User: The target is an HTH dtxR-type domain-containing protein from Eubacteriales: MELGKSKEDYLKAILILQKKIGNVHSVNVAEYMSVSKASVSVAVKQLRNKGYLVVDESGNLCFSQKGQKLASQVYERYDFLTKLFCQFGVPVEIARKDACLLEHDISNESFERLKCVFA

The starting binder is a nanobody: EVQLVESGGGLVQPGGSLRLSCAASGRTDIVDEMGWFRQAPGKGRELVASIELGGGSTYYPDSVEGRFTISRDNAKRMVYLQMNSLRAEDTAVYYCAAWDDDIDDIEDAYWGQGTQVTVSS

Backbone model:
């Protein structure tokens, strides 16, 4: 397990932003995640060193193949858990927050079982 | 608990050099990385150099690459920032910080008090 919850949240945020605005820079991530630009700089440096991100000459944040795969996996868990909580009547803002907390801690076996029963 | 104390700031001319020092004490075994940040008036803090304590790997943003060098002395628990070819835009308060690899918000790092660097004619 190379990445922790914090860095997985960054990958998810970058993926979401790419879908919304195309070209993603560190300032966009800072605004989206409500963290300082300094926090984003540290996180992006770490993700580049571990082979998940590449920063182009214009400052655009781009995924490697490894980064794209993990970002998509985290997003799938987040999206499924959000929808599940909403099915139980949880308000969408709370559902998103709770999904974000659970997506990193739930085992793959438990997640797949939930998908079997509730999907 | 980690305590960090910076020193070495001052006034220099453009093109000059300064060496900042950061003395670390306390539970330094709980952090994985140390670095220098700077903050100019009206701006946020900016990472300018970092060093991983396990392997010694260093990082610099493009704005200081080739001009700044971070190093450490394990025996003395010291981290240094050598700043060469200083420019007016390097004027800022410089902060030493220490953090673990999975930190969420760098403001939760251990921070020193800061030391002023002023580059002026």
């Amino acid at each position: 397990m190379e990445l922790g919850k914090s860095k997985e949240d960054y990958l998810k945020a970058i993926l979401i932003l790419q879908k919304k605005i195309g070209n993603v820079h560190s300032v966009n991530v800072a605004e989206y995640m409500s963290v300082s630009k300094a926090s984003v700089s540290v996180a992006v440096k770490q993700l580049r060193n571990k082979g998940y991100l590449v920063v182009d000459e214009s400052g655009n944040l781009c995924f490697s193949q490894k980064g794209q795969k993990l970002a998509s996996q985290v997003y799938e868990r987040y999206d499924f858990l959000t929808k599940l909580f909403c099915q139980f009547g949880v308000p969408v803002e709370i559902a998103r927050k709770d999904a974000c907390l659970l997506e990193h801690d739930i085992s793959n076996e438990s997640f797949e079982r939930l998908k079997c029963v509730f999907a | 608990e980690v305590q960090l104390v910076e020193s070495g700031g001052g006034l220099v001319q453009p093109g000059g050099s300064l060496r900042l020092s950061c003395a670390a004490s306390g539970r330094t075994d709980i952090v994985d990385e140390m670095g220098w940040f700077r903050q100019a008036p009206g701006k946020g803090r900016e990472l300018v150099a970092s060093i991983e304590l396990g392997g010694g790997s260093t990082y610099y943003p493009d704005s200081v690459e080739g001009r700044f060098t971070i190093s450490r002395d394990n025996a003395k628990r010291m981290v240094y920032l050598q700043m060469n070819s200083l420019r007016a835009e390097d004027t800022a308060v410089y902060y030493c910080a220490a953090w673990d690899d999975d930190i969420d918000d760098i403001e939760d790092a251990y921070w020193g008090q800061g030391t002023q660097v002023t580059v002026s004619s």

Where do they meet?

Model: The structures and binding outcomes here are all computational estimates, and none has been measured. Numbering runs sequentially along each chain, without an antibody scheme.

The binder's CDR3 loop lies against target Gly4, Ser6 and Lys7, and against a helix carrying Ala38, Ser39 and Val42. Framework Phe37 also rests on that helix. Further along it, target Lys45 forms a salt bridge with Glu33 in CDR1 and touches Tyr59 in CDR2.

User: Does Glu33→Asp with Trp99→Met and Asp102→Glu leave binding unchanged?

Model: No, predicted binding goes down, so the starting design remains the baseline. The mutations shorten the acid reaching target Lys45, remove the ring against Val42 and lengthen the side chain beside Gly4. The mutant cannot be placed reliably, so the cause is unclear.

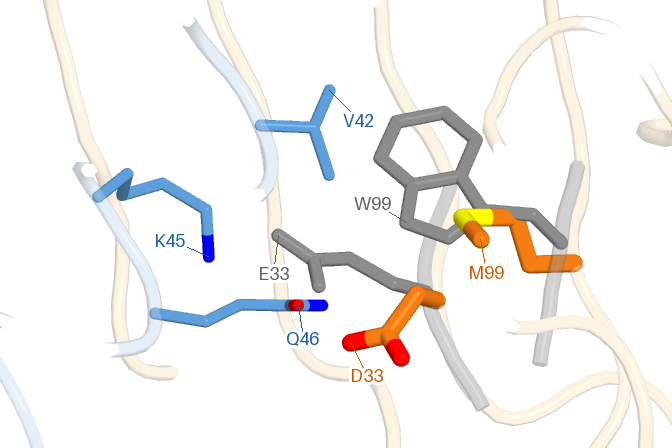
Glu33→Asp and Trp99→Met are overlaid on the earlier pose near target Val42, Lys45 and Gln46, with old side chains gray, new ones orange and target residues blue. Here and below, any dashes link polar atoms that lie close in one sampled model; a bond that most other predictions lack is treated as absent in the text.

User: Could Asp104→Asn, Asp105→Asn and Glu107→Asp weaken the interaction?

Model: Unlikely; they are predicted to strengthen it greatly, and this becomes the baseline. In CDR3, Asn104 keeps the hydrogen bond to target Ser6, packs against it and adds a backbone hydrogen bond to Tyr10. Asn105 still bonds to target Ser39 and now touches Val35, while binder position 107 stays peripheral. Neutral amides may suit a patch so near the target's acidic Asp9.

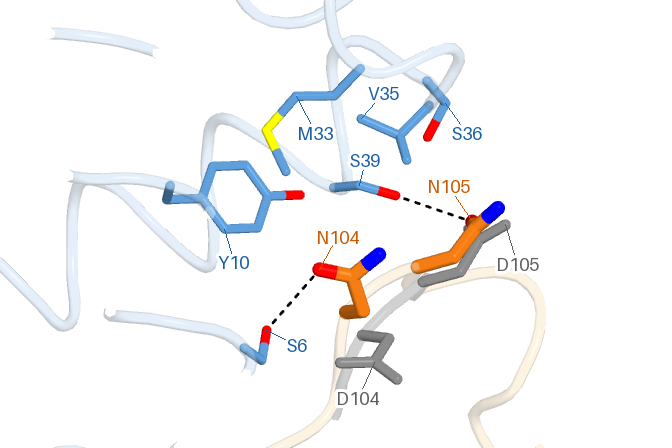
Asp104→Asn and Asp105→Asn appear with target Ser6, Tyr10, Val35 and Ser39.

User: How's binding affected by Glu33→Leu, Asp101→Asn and Asn105→Leu?

Model: Very negatively, in the prediction, and no dependable pose emerges. Leucine cannot reproduce Glu33's polar links to target Lys45 and Gln46, or Asn105's to Ser39. That may be the cost, though Asp101, whose backbone bonds to target Lys7, changes too.

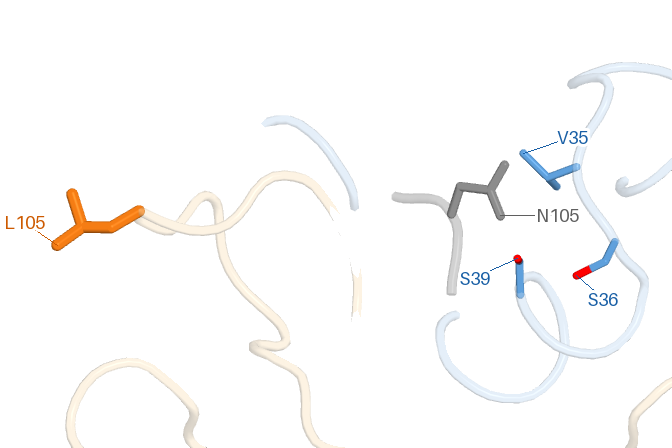
Asn105→Leu is overlaid on the earlier pose beside target Val35, Ser36 and Ser39.

User: What is the expected affinity change for Tyr59→His, Asp101→Phe and Asp102→Gly?

Model: A large predicted decrease. In the baseline, Tyr59 leans on target Lys45, while Asp101 and Asp102 hydrogen-bond along target Lys5 to Lys7. A bulky ring beside a flexible glycine might unsettle CDR3, but the mutant's placement is too uncertain to tell.

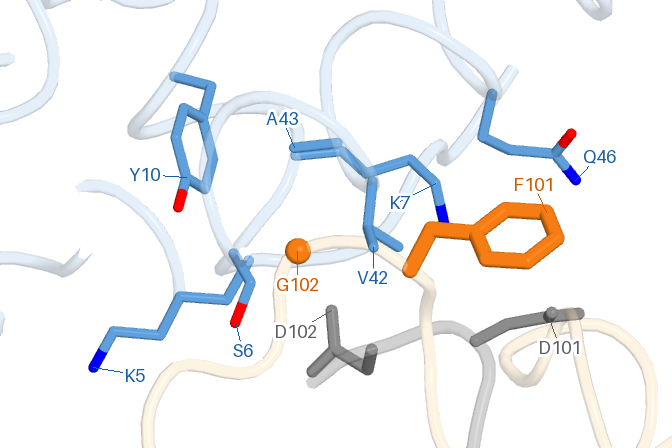
Asp101→Phe and Asp102→Gly are shown with target Lys5, Ser6, Lys7 and Tyr10.

User: What verdict would you give Val31→Ile, Asn104→Asp and Asn105→Asp?

Model: Unfavourable; modelled binding falls sharply. The hydrogen bonds to target Ser6 and Ser39 survive, but the Tyr10 and Val35 contacts go, and binder Asp104 sits near target Asp9, suggesting charge repulsion. Binder position 31 makes no lasting contact either way.

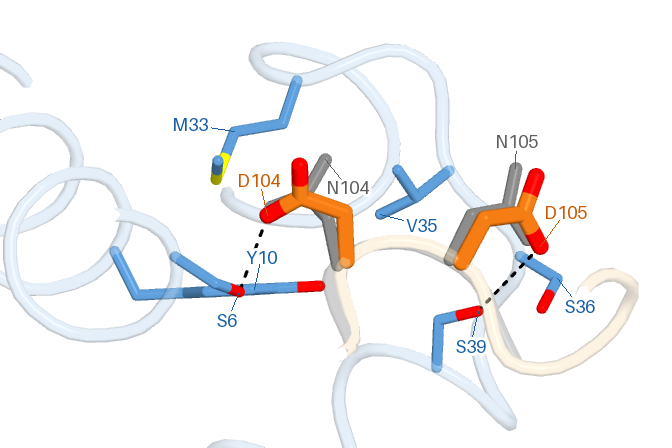
Asn104→Asp and Asn105→Asp appear with target Ser6, Tyr10, Val35 and Ser39.

User: Does Glu33→Pro with Tyr59→Gly leave binding unchanged?

Model: No, predicted binding drops steeply. Both original side chains hold target Lys45, and Glu33 also bonds to Gln46. Proline and glycine offer neither the charge nor the aromatic surface, and may disturb the backbone, though there is no trustworthy pose to confirm it.

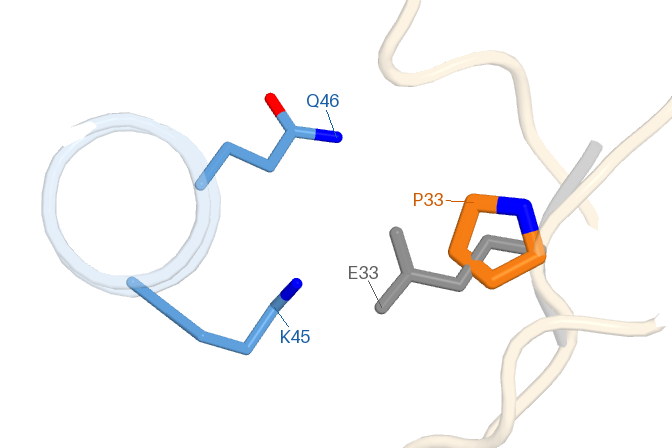
Glu33→Pro is overlaid on the earlier pose near target Lys45 and Gln46.

User: Could Glu33→Thr, Trp99→Met and Asp102→Thr weaken the interaction?

Model: Unlikely; the prediction is stronger binding, and this is the new baseline. Thr33 keeps the hydrogen bond to target Gln46 without the Lys45 salt bridge. Met99 leaves target Val42, and Thr102 trades the aspartate's contacts along target Gly4 to Ser6 for packing against Lys5.

The binder also shifts. Its Asp32 gains a salt bridge with target Lys7, and its Leu47 and Ser50 take over Ala38 and Val42 from Phe37, while Tyr59 leaves Lys45. The gain may come from this new seating, and no single mutation can be credited.

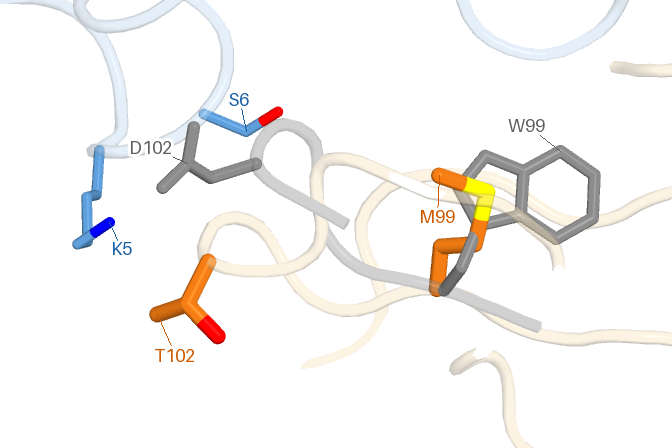
Asp102→Thr and Trp99→Met are shown with target Lys5 and Ser6, the old binder overlaid on the new pose.

User: How's binding affected by Thr102→Ser, Asn104→Ser and Asn105→Met?

Model: Negatively, by a wide predicted margin. Baseline Asn104 bonds to target Ser6 and Asp9 and nestles against Tyr10 and Met33. Serine may be too small for that, methionine lacks Asn105's amide for target Ser39, and Thr102 loses a methyl group near target Lys5. The mutant's own contacts are unresolved.

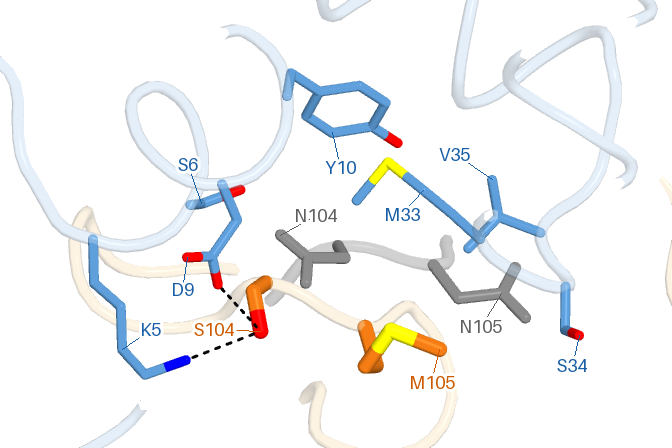
Asn104→Ser and Asn105→Met appear with target Ser6, Asp9, Tyr10, Met33 and Val35.

User: What affinity change is expected for Met34→Val with Ala109→Gly?

Model: A predicted increase, so both join the baseline. Neither binder position, in CDR1 and CDR3 respectively, touches the target steadily before or after, although Tyr59 regains target Lys45. An effect on loop shape is possible, but direct contacts do not explain the result.

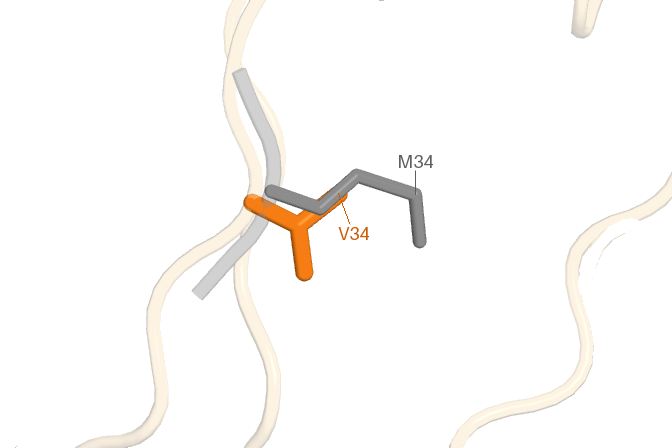
Met34→Val is shown with no target residue close enough to draw.

User: What is your verdict on Ser50→Val with Ser57→Thr?

Model: Unfavourable; computed binding goes down. In CDR2, Val50 meets target Val42 as the serine does. Thr57 still touches target Asn49 but no longer hydrogen-bonds to it, which is a plausible cause.

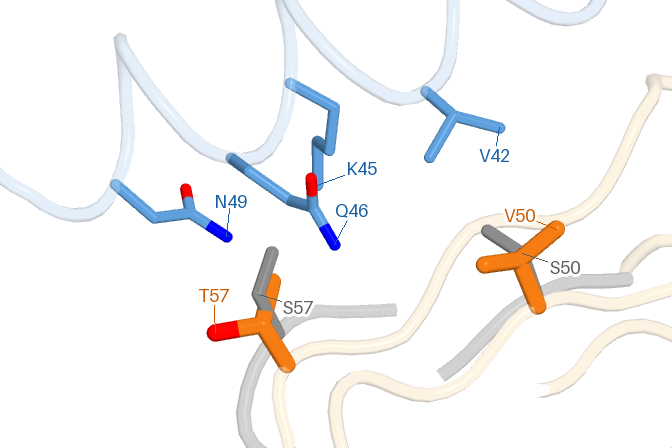
Ser57→Thr and Ser50→Val appear with target Val42, Lys45, Gln46 and Asn49.

User: Do Ser50→Glu, Asp101→Thr and Asp107→Tyr leave binding unchanged?

Model: No, predicted binding is much weaker, with no settled pose. Glu50 could put a charge against the target's hydrophobic Val42, and Thr101 might distort the backbone pairing with target Lys5 and Ser6. Baseline Asp107 only grazes target Ser36.

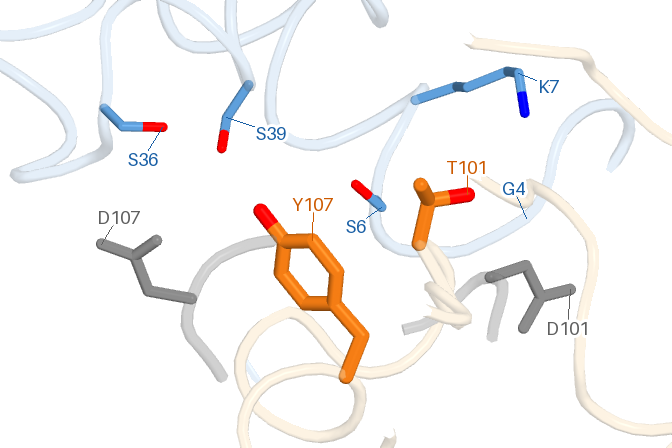
Asp101→Thr and Asp107→Tyr are overlaid on the earlier pose near target Ser6, Lys7, Ser36 and Ser39.

User: Could Thr102→Asp, Asn104→Asp and Asn105→Asp weaken the interaction?

Model: Yes, they are expected to weaken it severely. Acids replace neutral residues that contact target Lys5, Asp9 and Ser39. The pose is uncertain, but repulsion between binder Asp104 and target Asp9 would fit the earlier aspartate mutant.

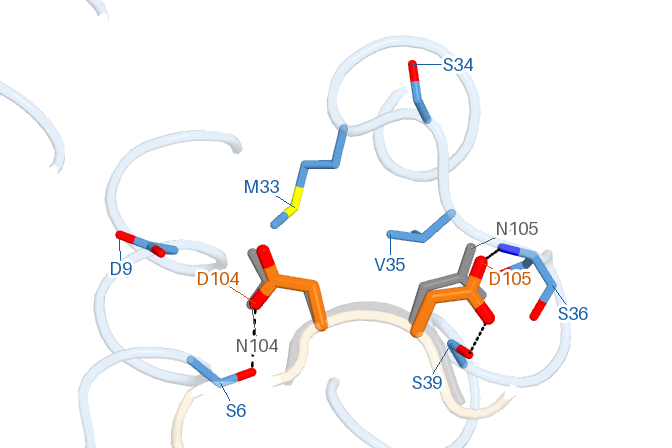
Asn104→Asp and Asn105→Asp are shown with target Ser6, Asp9, Val35 and Ser39.

User: How's binding affected by Thr33→Leu, Ser50→Phe and Glu52→Asn?

Model: Very negatively, as modelled. Asn52 bonds to target Gln46 but forfeits Glu52's salt bridges with target Lys7 and Lys50, and Leu33 touches Gln46 without a hydrogen bond. Phe50 spreads over more of the helix, yet binder Asp32, Leu47 and Ser57 all lose interactions. Extra packing apparently cannot make up for these losses.

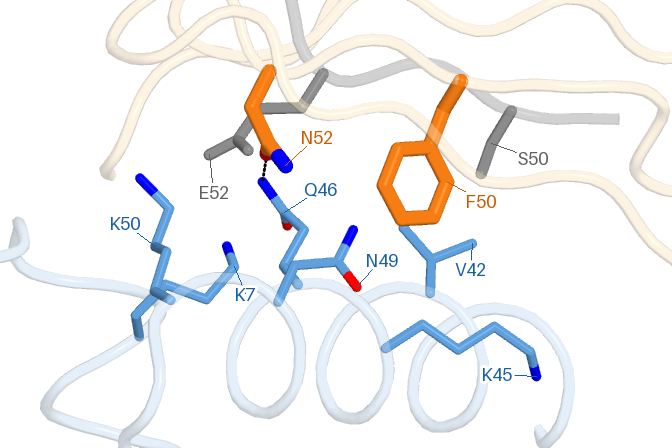
Glu52→Asn and Ser50→Phe appear with target Lys7, Val42, Gln46 and Lys50.

User: What is the expected affinity change for Asp101→Glu, Ile103→Val and Asn105→Thr?

Model: A large computed decrease. Thr105 only brushes target Val35 and Ser39, losing the hydrogen bonds to Ser39 and the Ser36 backbone. Glu101 and Val103 keep their backbone bonds to target Ser6, but the one from 101 to Lys5 goes, as does Asn104's bond to Asp9. CDR3 seems to loosen overall.

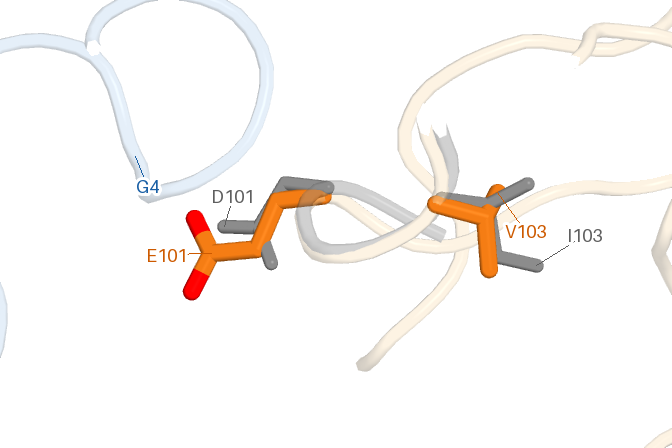
Asp101→Glu and Ile103→Val are shown with target Gly4.

User: What verdict would you give Ile103→Thr with Asn105→Ser?

Model: Unfavourable; predicted binding declines. Thr103 retains the backbone bond to target Ser6. Ser105 still touches target Val35 but seems too short to bond to Ser36 and Ser39, and neighbouring Asn104 again loses its bond to target Asp9.

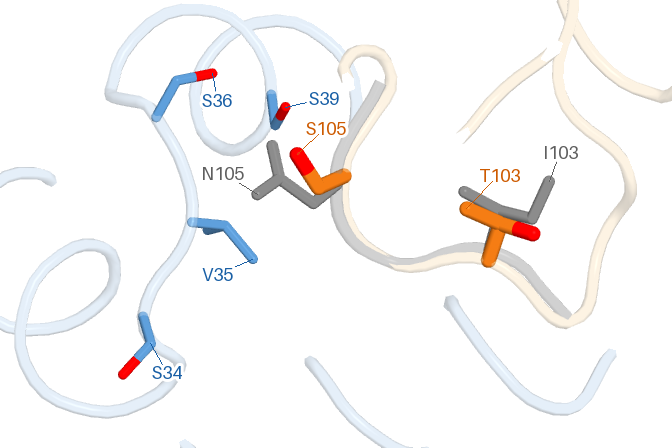
Asn105→Ser and Ile103→Thr appear with target Val35, Ser36 and Ser39.

User: Does Thr58→Asp with Asn105→Thr leave binding unchanged?

Model: No, modelled binding falls a long way. Asp58 preserves the backbone bond to target Lys45, but adjacent Ser57 loses its bond to Asn49. Thr105 touches target Val35 without bonding to Ser36 or Ser39. That points again to the amide at 105, though either mutation may contribute.

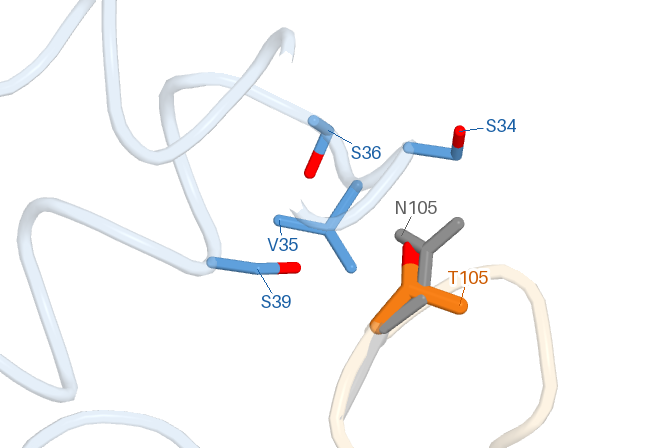
Asn105→Thr is shown with target Ser34, Val35, Ser36 and Ser39.

User: Could Glu52→Tyr with Tyr59→His weaken the interaction?

Model: Yes, the prediction is far weaker binding. His59 keeps the packing against target Ser41 and Lys45. Tyr52 hydrogen-bonds to target Lys50, but Glu52's salt bridges disappear, along with the one from binder Asp32 to Lys7. Binder Ser50 and Thr58 also lose contacts, though the missing charge pairing looks the likelier cause.

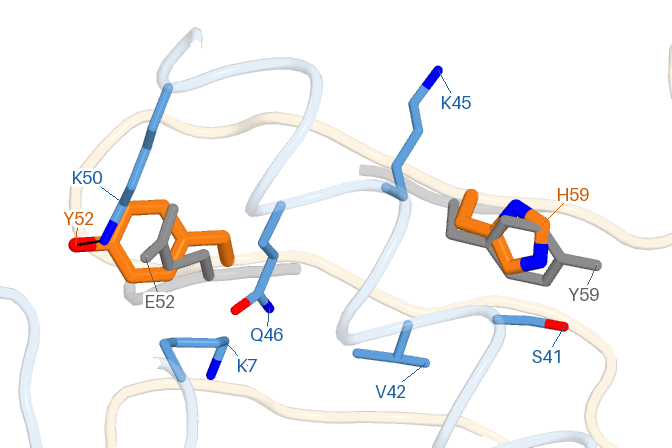
Glu52→Tyr and Tyr59→His appear with target Lys7, Ser41, Lys45 and Lys50.

User: How's binding affected by Glu52→Tyr, Ser57→Thr and Ile103→Leu?

Model: It is predicted to suffer heavily, and the mutant has no reliable placement. The acid facing target Lys7 and Lys50 is gone again, and Thr57 may give up the Asn49 bond as before. Ile103 bonds to target Ser6 through its backbone, so leucine's role is unclear.

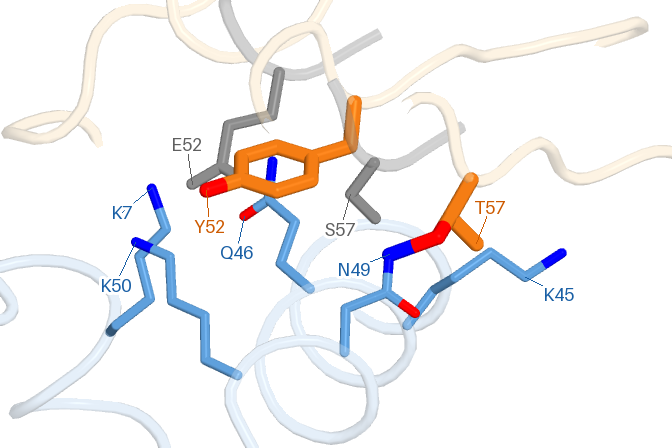
Glu52→Tyr and Ser57→Thr are shown with target Lys7, Asn49 and Lys50.

User: What affinity change is expected for Thr33→Ser with Ser57→Tyr?

Model: A predicted decrease. Ser33 scarcely reaches target Gln46, and Tyr57 rests on target Asn49, so both positions lose their hydrogen bonds. Binder Ile106 gains target Ala38, but Ser50, Glu52 and Thr58 shed contacts, suggesting that CDR2 sits less snugly.

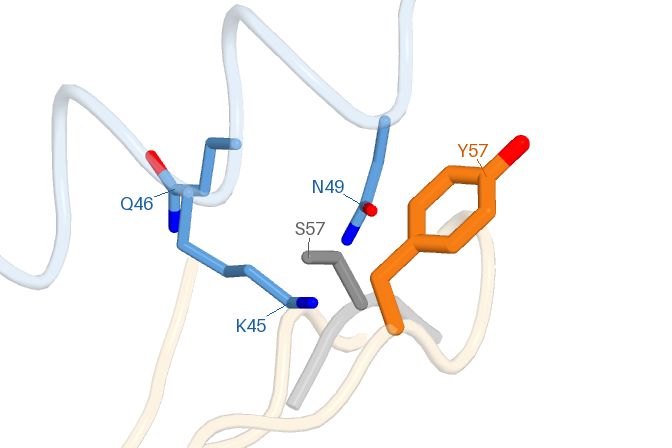
Ser57→Tyr appears with target Lys45, Gln46 and Asn49.

User: Which design comes out best?

Model: The baseline reached with Met34→Val and Ala109→Gly, which also carries Glu33→Thr, Trp99→Met, Asp102→Thr, Asp104→Asn, Asp105→Asn and Glu107→Asp. It is predicted to bind far better than the start, with a confidently modelled interface.

Its sequence is: EVQLVESGGGLVQPGGSLRLSCAASGRTDIVDTVGWFRQAPGKGRELVASIELGGGSTYYPDSVEGRFTISRDNAKRMVYLQMNSLRAEDTAVYYCAAMDDTINNIDDGYWGQGTQVTVSS

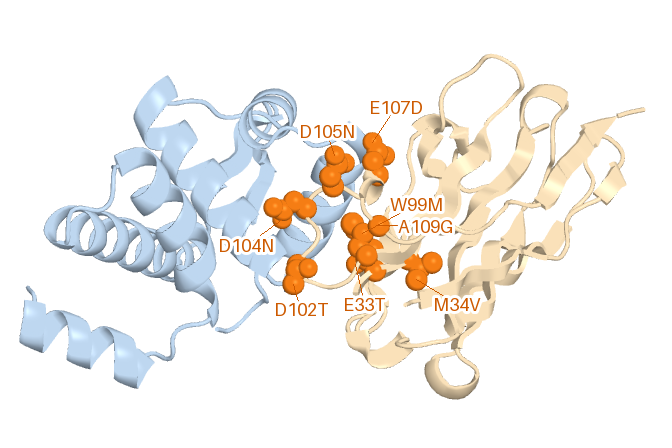
The whole final complex shows the target in pale blue and the binder in pale orange, with side chains that differ from the start as orange spheres.

User: So what does this target want from a binder?

Model: The predictions favour neutral amides in CDR3: Asn104 for target Ser6, Asp9 and Tyr10, and Asn105 for Val35, Ser36 and Ser39. Around them, binder positions 101, 103 and 106 attach through backbone hydrogen bonds.

Acids are favoured at binder positions 32 and 52, where both pair with target Lys7 and Glu52 also reaches Lys50. Along the helix, small hydroxyl side chains fit, with binder Thr33 bonding to Gln46 and Ser57 to Asn49. Packing comes from binder Phe37 and Leu47 on Ala38, Ser50 on Val42, and Tyr59 on Ser41 and Lys45.

Because the mutations come in groups, each preference is an inference. With that limit, the predictions argue against aspartates at binder positions 104 and 105, shorter or hydrophobic replacements at 105, removing the charge at 52, and trading the hydrogen bonds at 33 and 57 for bulk.